A site that mixes exposed hydrophobic side chains with charged groups poses a chemical problem: a binder must cover the nonpolar surface while offering partners to any polar atoms it removes from water. Here that site belonged to a nucleotidyltransferase domain-containing protein from Candidatus Bathyarchaeota archaeon, and the binder was an 81-residue helical miniprotein. All structures were computed, and every judgement of binding rested on those predicted interfaces rather than on measurement.

Target sequence: MRDLEDLAEALRGVLSGEEKVLAAYLFGSKARGESSPESDVDVAVLLSELPENLLDFYLSLAGRLVEAAGNVDLVIANLAPPALNFQVISRGRLVYCRDERARIAFEARVLDEFMDLSRALRRYDECMLEEILSR

Starting binder sequence: NKEDEFLVYVNQALSFAESPKEAFLDILLAFLKFNDPENFDEIIEEFKEFYKEFKKKGLDRKEGKRYIKRFVRRLAKKYFK

Co-folded model of the target and the binder:
Amino acid sequence: MRDLEDLAEALRGVLSGEEKVLAAYLFGSKARGESSPESDVDVAVLLSELPENLLDFYLSLAGRLVEAAGNVDLVIANLAPPALNFQVISRGRLVYCRDERARIAFEARVLDEFMDLSRALRRYDECMLEEILSR
Amino acid sequence: NKEDEFLVYVNQALSFAESPKEAFLDILLAFLKFNDPENFDEIIEEFKEFYKEFKKKGLDRKEGKRYIKRFVRRLAKKYFK
């Protein structure tokens, strides 16, 4: 737990310098306190807009996060499927936020999309199982 | 660019999916999100056929992810030019 707050501070040091980053979450095993020191640090960021050179932005930010915090896996929440974003907001920890309205709107959207997806997936899975079993 | 956005989406989906079923459905959503609604029925049918073949193969987690990635690359050429 002490290491989690130190980790969050290191991440915030980098993230606060990124104008496009509206909010960031620490998630995965590190956020749950279930990791070893060698475990990856899973970080999701919400951007105000996608940058024109997405790959350069991704690599630059990920590199700076790795320098600050070690093994980091960076997720761009704007380009994540609902199931991943639901994992982030439901089991993750908010570690940086500069726009609370945008963050709350994002989380509400993720919940709506995840619930819609979960209903559709259950119908789809049931249809596929019926086709497989009828053969 | 749209192709880069699609590739980031798919790579994130594959990296963090908690099951093969979740991976397939997240990637199906990627194709639908980055394609015109006119193509949706064809895309869905391609995923249904691939999923049936994938389940028959019984691949382990690592081989399964590689197999899914090859399918995604082949299908992306068809729908993203």
């Amino acid at each position: 737990m002490r290491d989690l707050e130190d980790l969050a501070e290191a991440l915030r040091g980098v993230l606060s310098g990124e104008e496009k980053v509206l909010a960031a979450y620490l998630f995965g095993s590190k956020a749950r306190g279930e990791s070893s020191p060698e475990s990856d640090v899973d970080v999701a960021v919400l951007l105000s807009e996608l940058p024109e050179n997405l790959l350069d932005f991704y690599l630059s930010l990920a590199g700076r996060l790795v320098e600050a915090a070690g093994n980091v896996d960076l997720v761009i929440a704007n380009l994540a499927p609902p199931a991943l974003n639901f994992q982030v907001i439901s089991r993750g920890r908010l570690v940086y936020c500069r726009d609370e309205r945008a963050r709350i709107a994002f989380e509400a959207r993720v919940l709506d999309e995840f619930m819609d997806l979960s209903r559709a997936l259950r119908r789809y899975d049931e249809c596929m199982l019926e086709e497989i079993l009828s053969r | 660019n749209k192709e880069d956005e699609f590739l980031v989406y798919v790579n994130q989906a594959l990296s963090f999916a908690e099951s093969p079923k979740e991976a397939f459905l997240d990637i199906l959503l990627a194709f639908l999100k980055f394609n015109d609604p006119e193509n949706f029925d064809e895309i869905i049918e391609e995923f249904k056929e691939f999923y049936k073949e994938f389940k028959k193969k019984g691949l382990d987690r690592k081989e399964g992810k590689r197999y899914i990635k090859r399918f995604v690359r082949r299908l992306a050429k068809k729908y993203f030019k």

Initially, the binder's first helix lay against target residues including V75, L79 and P81, while its second reached P82, A83 and L121. Each variant was compared with the parent sequence, meaning the best design at that point.

## Variant 1

The binder mutations E5->R and D26->T brought a large predicted loss. E5 had rested against target L50 and L79, and D26 against target P81. Both mutations removed negative charge, but the variant could not be placed reliably on the target, leaving the cause unresolved.

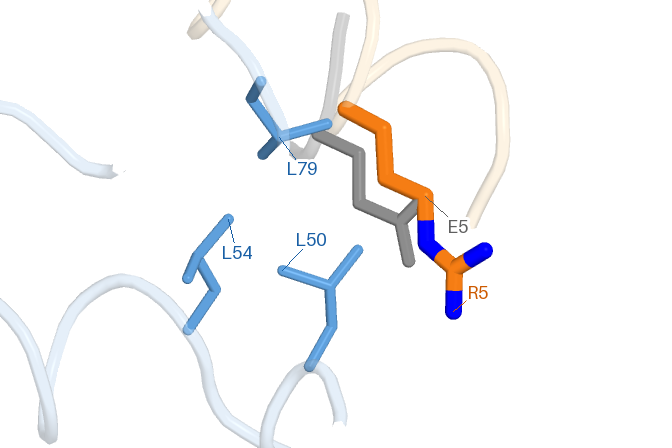
E5->R beside target L50, L54 and L79, with the old side chain gray, the new one orange and target residues blue. Dashes in these pictures mark polar contacts in a single prediction; the text follows the consensus of the predictions, so the two can differ.

## Variant 2

Combining F16->Y with F47->I was predicted to boost binding. Y16 kept the ring's contacts with target F27, D42, V75 and L84 and added a hydrogen bond to D42, while position 47 made no consistent contact before or after. Elsewhere, binder K21 gained target E130 and L133, and binder L29 lost target P82. The new hydroxyl plausibly suited a hydrophobic patch bordered by a carboxylate, though its contribution was not isolated. Both mutations were carried forward.

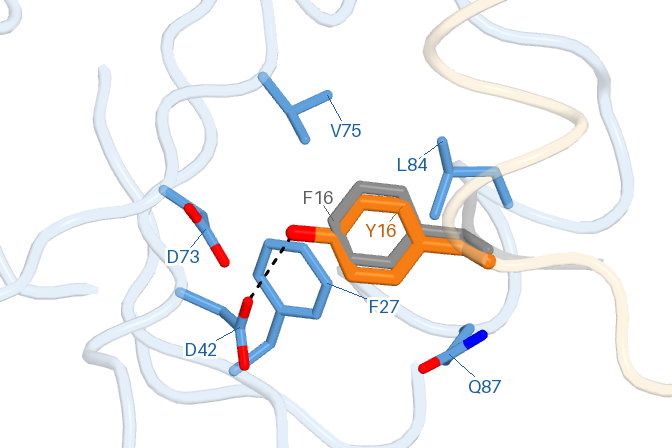
F16->Y among target F27, D42, V75 and L84.

## Variant 3

With A13->N and K52->T, the design ranked far lower. No dependable binding geometry emerged. A13 had sat against target P81, whereas K52 had no regular partner, so crowding by the larger, polar asparagine was a possible cause.

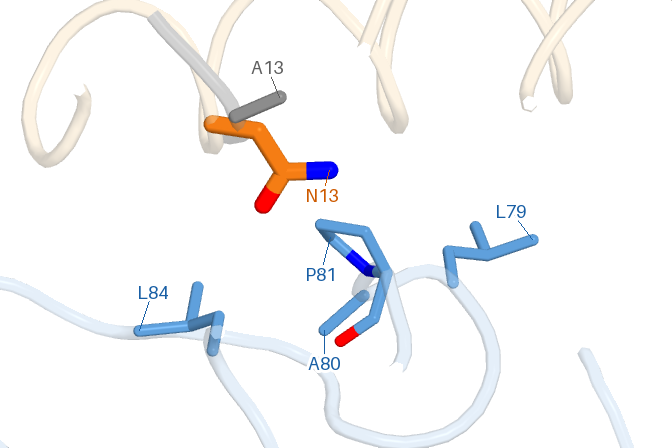
A13->N near target L79, A80, P81 and L84.

## Variant 4

A variant carrying D4->L and I44->K was predicted to bind more tightly. Neither original residue had engaged the target consistently, but L4 now met target L54, and K44 lay against target L133, presumably through its methylene chain. Binder L29 regained target P82, although binder V8 lost target L54 and binder K21 lost target E130 and L133. Either new nonpolar contact may have helped, and this variant became the parent sequence.

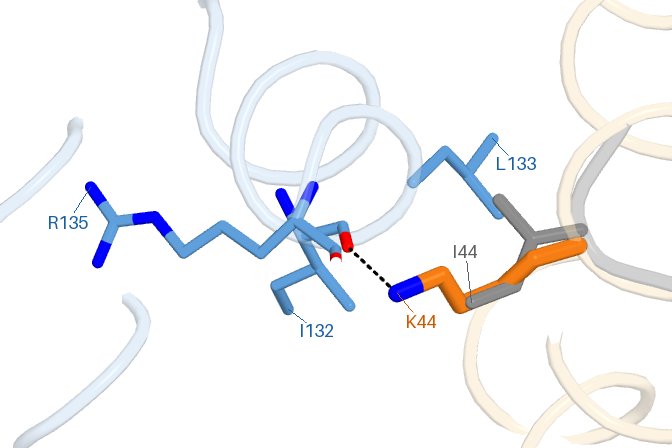
I44->K beside target I132, L133 and R135.

## Variant 5

V8->E together with A13->D was predicted to diminish binding sharply. V8 had touched target L79 and A13 target P81, and the variant had no trustworthy placement. Burying carboxylates against these nonpolar residues would probably have cost hydration without supplying a compensating charge.

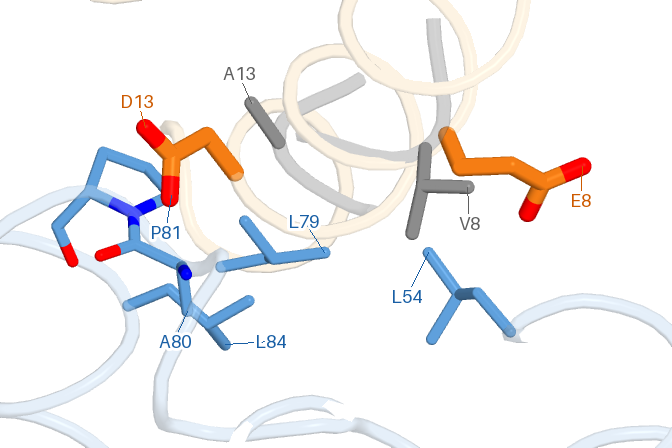
V8->E and A13->D, laid onto the parent's pose, near target L54, L79 and P81.

## Variant 6

The pair Y16->L and L25->M ranked far below the parent sequence. The modelled complex was too uncertain to interpret. Leucine could offer neither the ring of Y16 nor its hydrogen bond to target D42, although methionine might also have disturbed the contact between binder L25 and target L121.

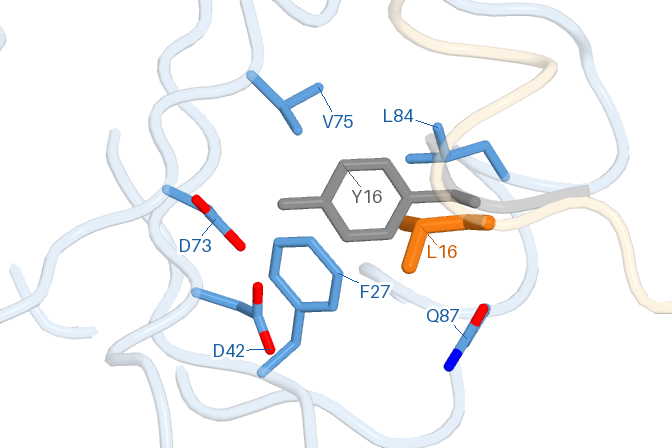
Y16->L near target F27, D42, V75 and L84.

## Variant 7

Introducing E5->Y and V8->Y gave a predicted loss. Y5 retained target L50 and L79 and added L54, while Y8 extended from target L79 to L54, Y58 and I76. The contacts did not explain the result, since the rings touched more of the target than the side chains they replaced.

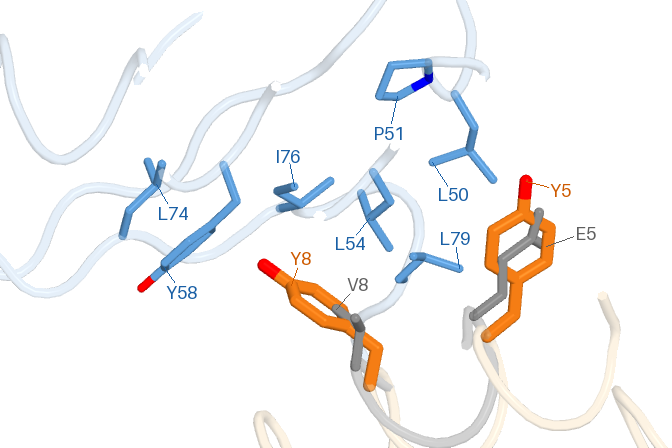
E5->Y and V8->Y beside target L50, L54, Y58, I76 and L79.

## Variant 8

With Y16->R and L29->P, the binder was predicted to bind much more weakly. R16 kept target F27 and L84 and formed salt bridges with D42 and D73, but left V75. P29 lost target P82, and binder E18 and F34 lost target R91 and L79, respectively. Proline may have distorted the second helix, so arginine could not be judged separately.

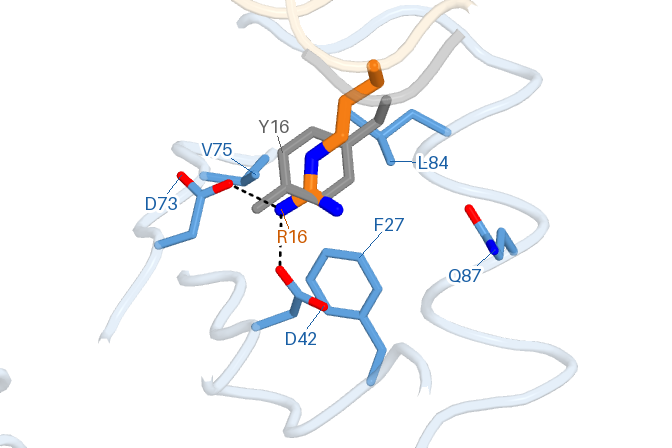
Y16->R among target F27, D42, D73 and L84.

## Variant 9

E22->V combined with L29->A ranked lower. Valine only grazed target A83, against which E22 had rested, and alanine no longer reached target P82. Shortening both side chains probably loosened the second helix's fit, despite a new backbone hydrogen bond between binder Y16 and target Q87.

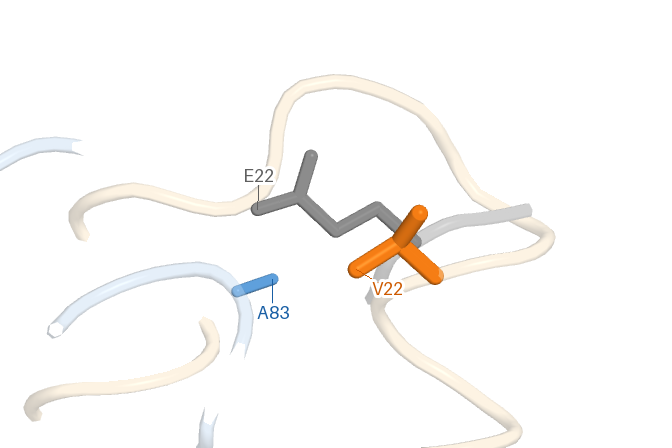
E22->V beside target A83.

## Variant 10

The mutations K21->F and K77->E left predicted binding essentially unchanged. F21 kept target L121 and exchanged a hydrogen bond to the target D125 backbone for contact with Y124, perhaps an even trade. Position 77 had no persistent target partner in either form. The parent sequence was retained.

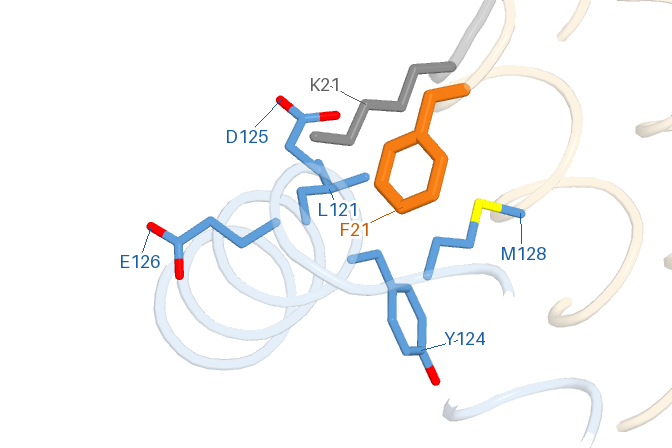
K21->F near target L121, Y124 and D125.

## Variant 11

Q12->M and Y51->L produced a large predicted loss. Q12 had touched target V75 and hydrogen-bonded to the backbone of I76 and L79, while Y51 had met target L129. The variant's orientation was uncertain. Methionine lacks glutamine's hydrogen-bonding amide, a plausible liability, but removing the ring at position 51 could also have mattered.

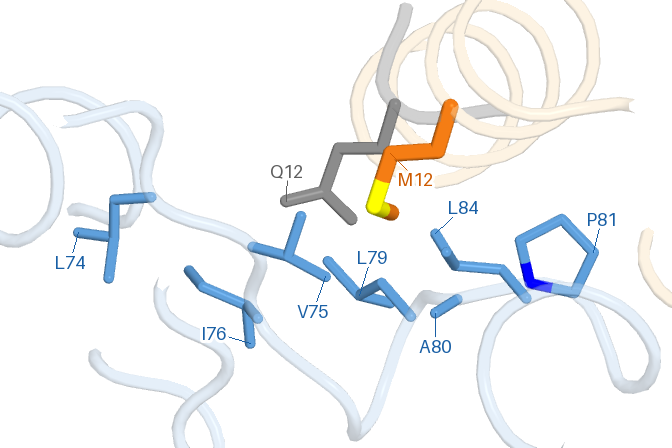
Q12->M beside target V75, I76 and L79.

## Variant 12

The reversion Y16->F, paired with L29->Q, was predicted to diminish binding. F16 preserved the ring's packing but lacked the hydrogen bond to target D42, and Q29 gave up target P82 while only brushing L117. Either missing interaction could have accounted for the decline.

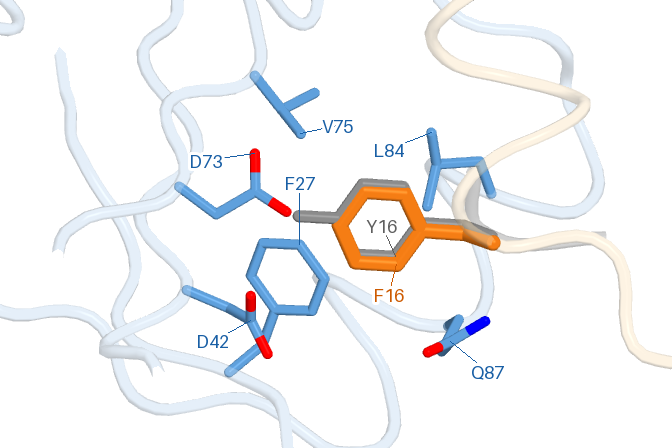
Y16->F among target F27, D42, V75 and L84.

## Variant 13

A design bearing A13->W and K21->H ranked much lower. It yielded no reliable complex. Tryptophan was probably too bulky for the space alanine occupied beside target P81, although histidine may also have disrupted the contacts of K21 with target L121 and D125.

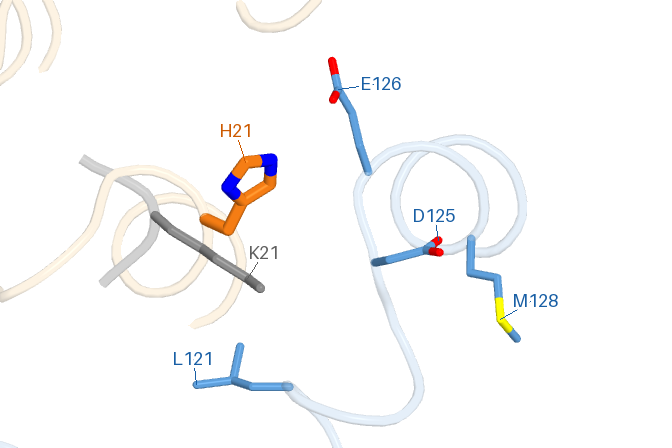
K21->H near target L121, D125, E126 and M128.

## Variant 14

For E18->A with F34->H, the predicted loss was large. Alanine removed the salt bridge from the binder's loop to target R91, and the more polar histidine did not maintain the contact of F34 with target L79. Binder L29 also lost target P82, so electrostatic and packing effects could not be separated.

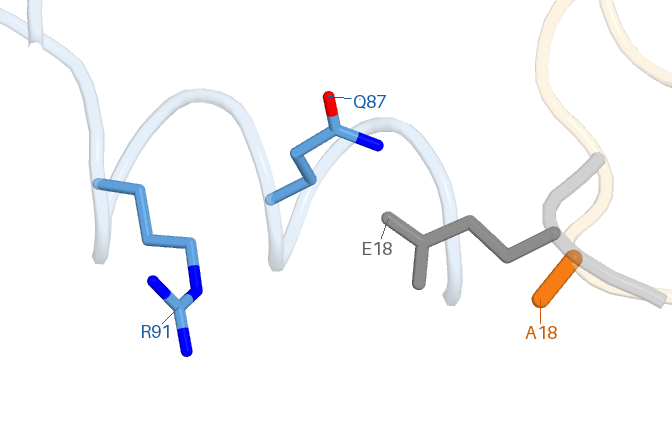
E18->A beside target Q87 and R91.

## Variant 15

F24->W and L28->P were together predicted to diminish binding greatly. W24 settled against target L129, which F24 had only skimmed, but P28 lost the contact of L28 with target L133. Proline lacks the backbone amide hydrogen that a helix uses, and the resulting strain may have outweighed any added packing.

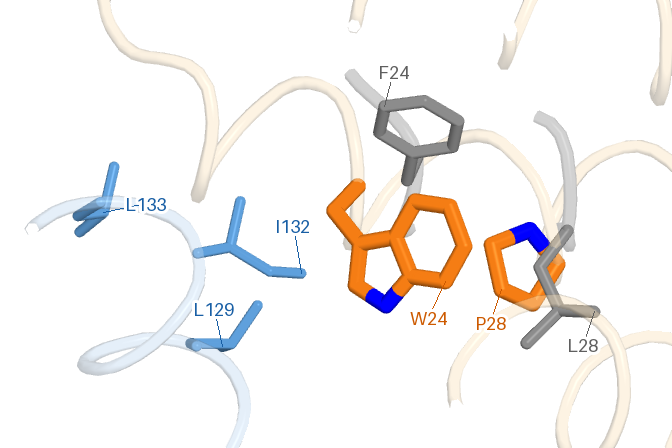
F24->W and L28->P near target L129, I132 and L133.

## Variant 16

The variant with Q12->V and Y16->L was predicted to bind far more weakly. Its position on the target was poorly defined. Neither aliphatic side chain could reproduce the parent's hydrogen bonds to target D42 and the backbone of I76 and L79, which suggested that hydrophobicity alone was insufficient here.

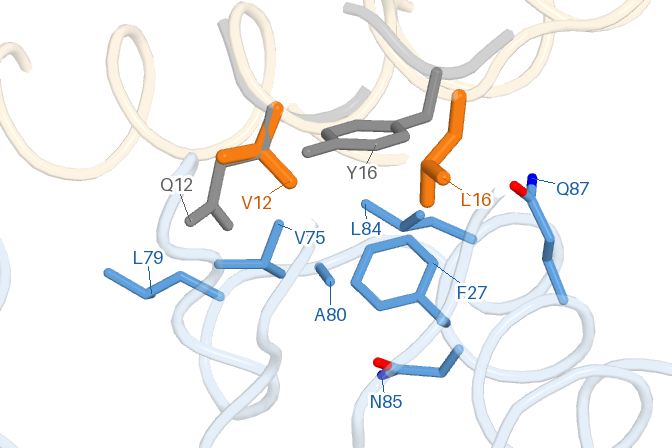
Q12->V and Y16->L, laid onto the parent's pose, near target F27, V75, L79 and L84.

## The resulting design and the site's preferences

The best design was variant 4, which carried D4->L, F16->Y, I44->K and F47->I. It ranked far higher than the starting binder, and its interface was predicted with confidence.

Final binder sequence: NKELEFLVYVNQALSYAESPKEAFLDILLAFLKFNDPENFDEIKEEIKEFYKEFKKKGLDRKEGKRYIKRFVRRLAKKYFK

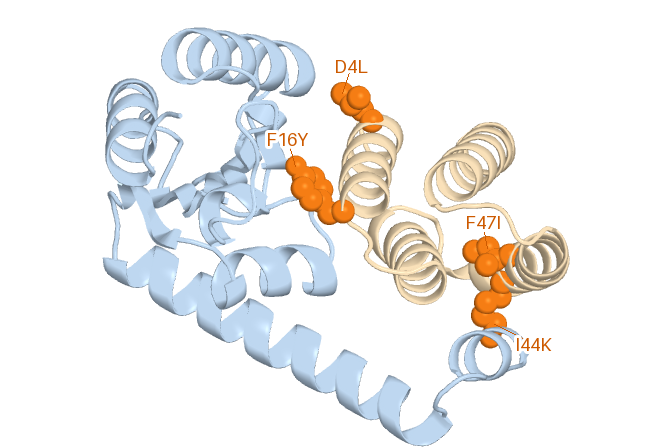
The final complex, with the target pale blue, the binder pale orange and side chains that differ from the start as orange spheres.

Because mutations came in pairs, preferences at single positions remained inferences. On the binder's first helix, the predictions favored leucine at position 4 against target L54, a compact nonpolar residue at 8 against target L79, and alanine at 13 beside target P81. They also favored polar groups with specific partners: glutamine at 12 for the target backbone, tyrosine at 16 for target D42 and its hydrophobic neighbours, and glutamate at loop position 18 for target R91.

Further along the binder, the favored arrangement placed hydrophobic L25, L28, L29 and F34 against target L121, L133, P82 and L79, respectively. Binder K44 and I47 also met target L133, and binder Y51 met target L129, while position 21 appeared to accept lysine or phenylalanine. The predictions argued against enlarging position 13, introducing proline into the second helix, placing tyrosines at both 5 and 8, and replacing the hydrogen-bonding side chains at 12 and 16 with nonpolar ones.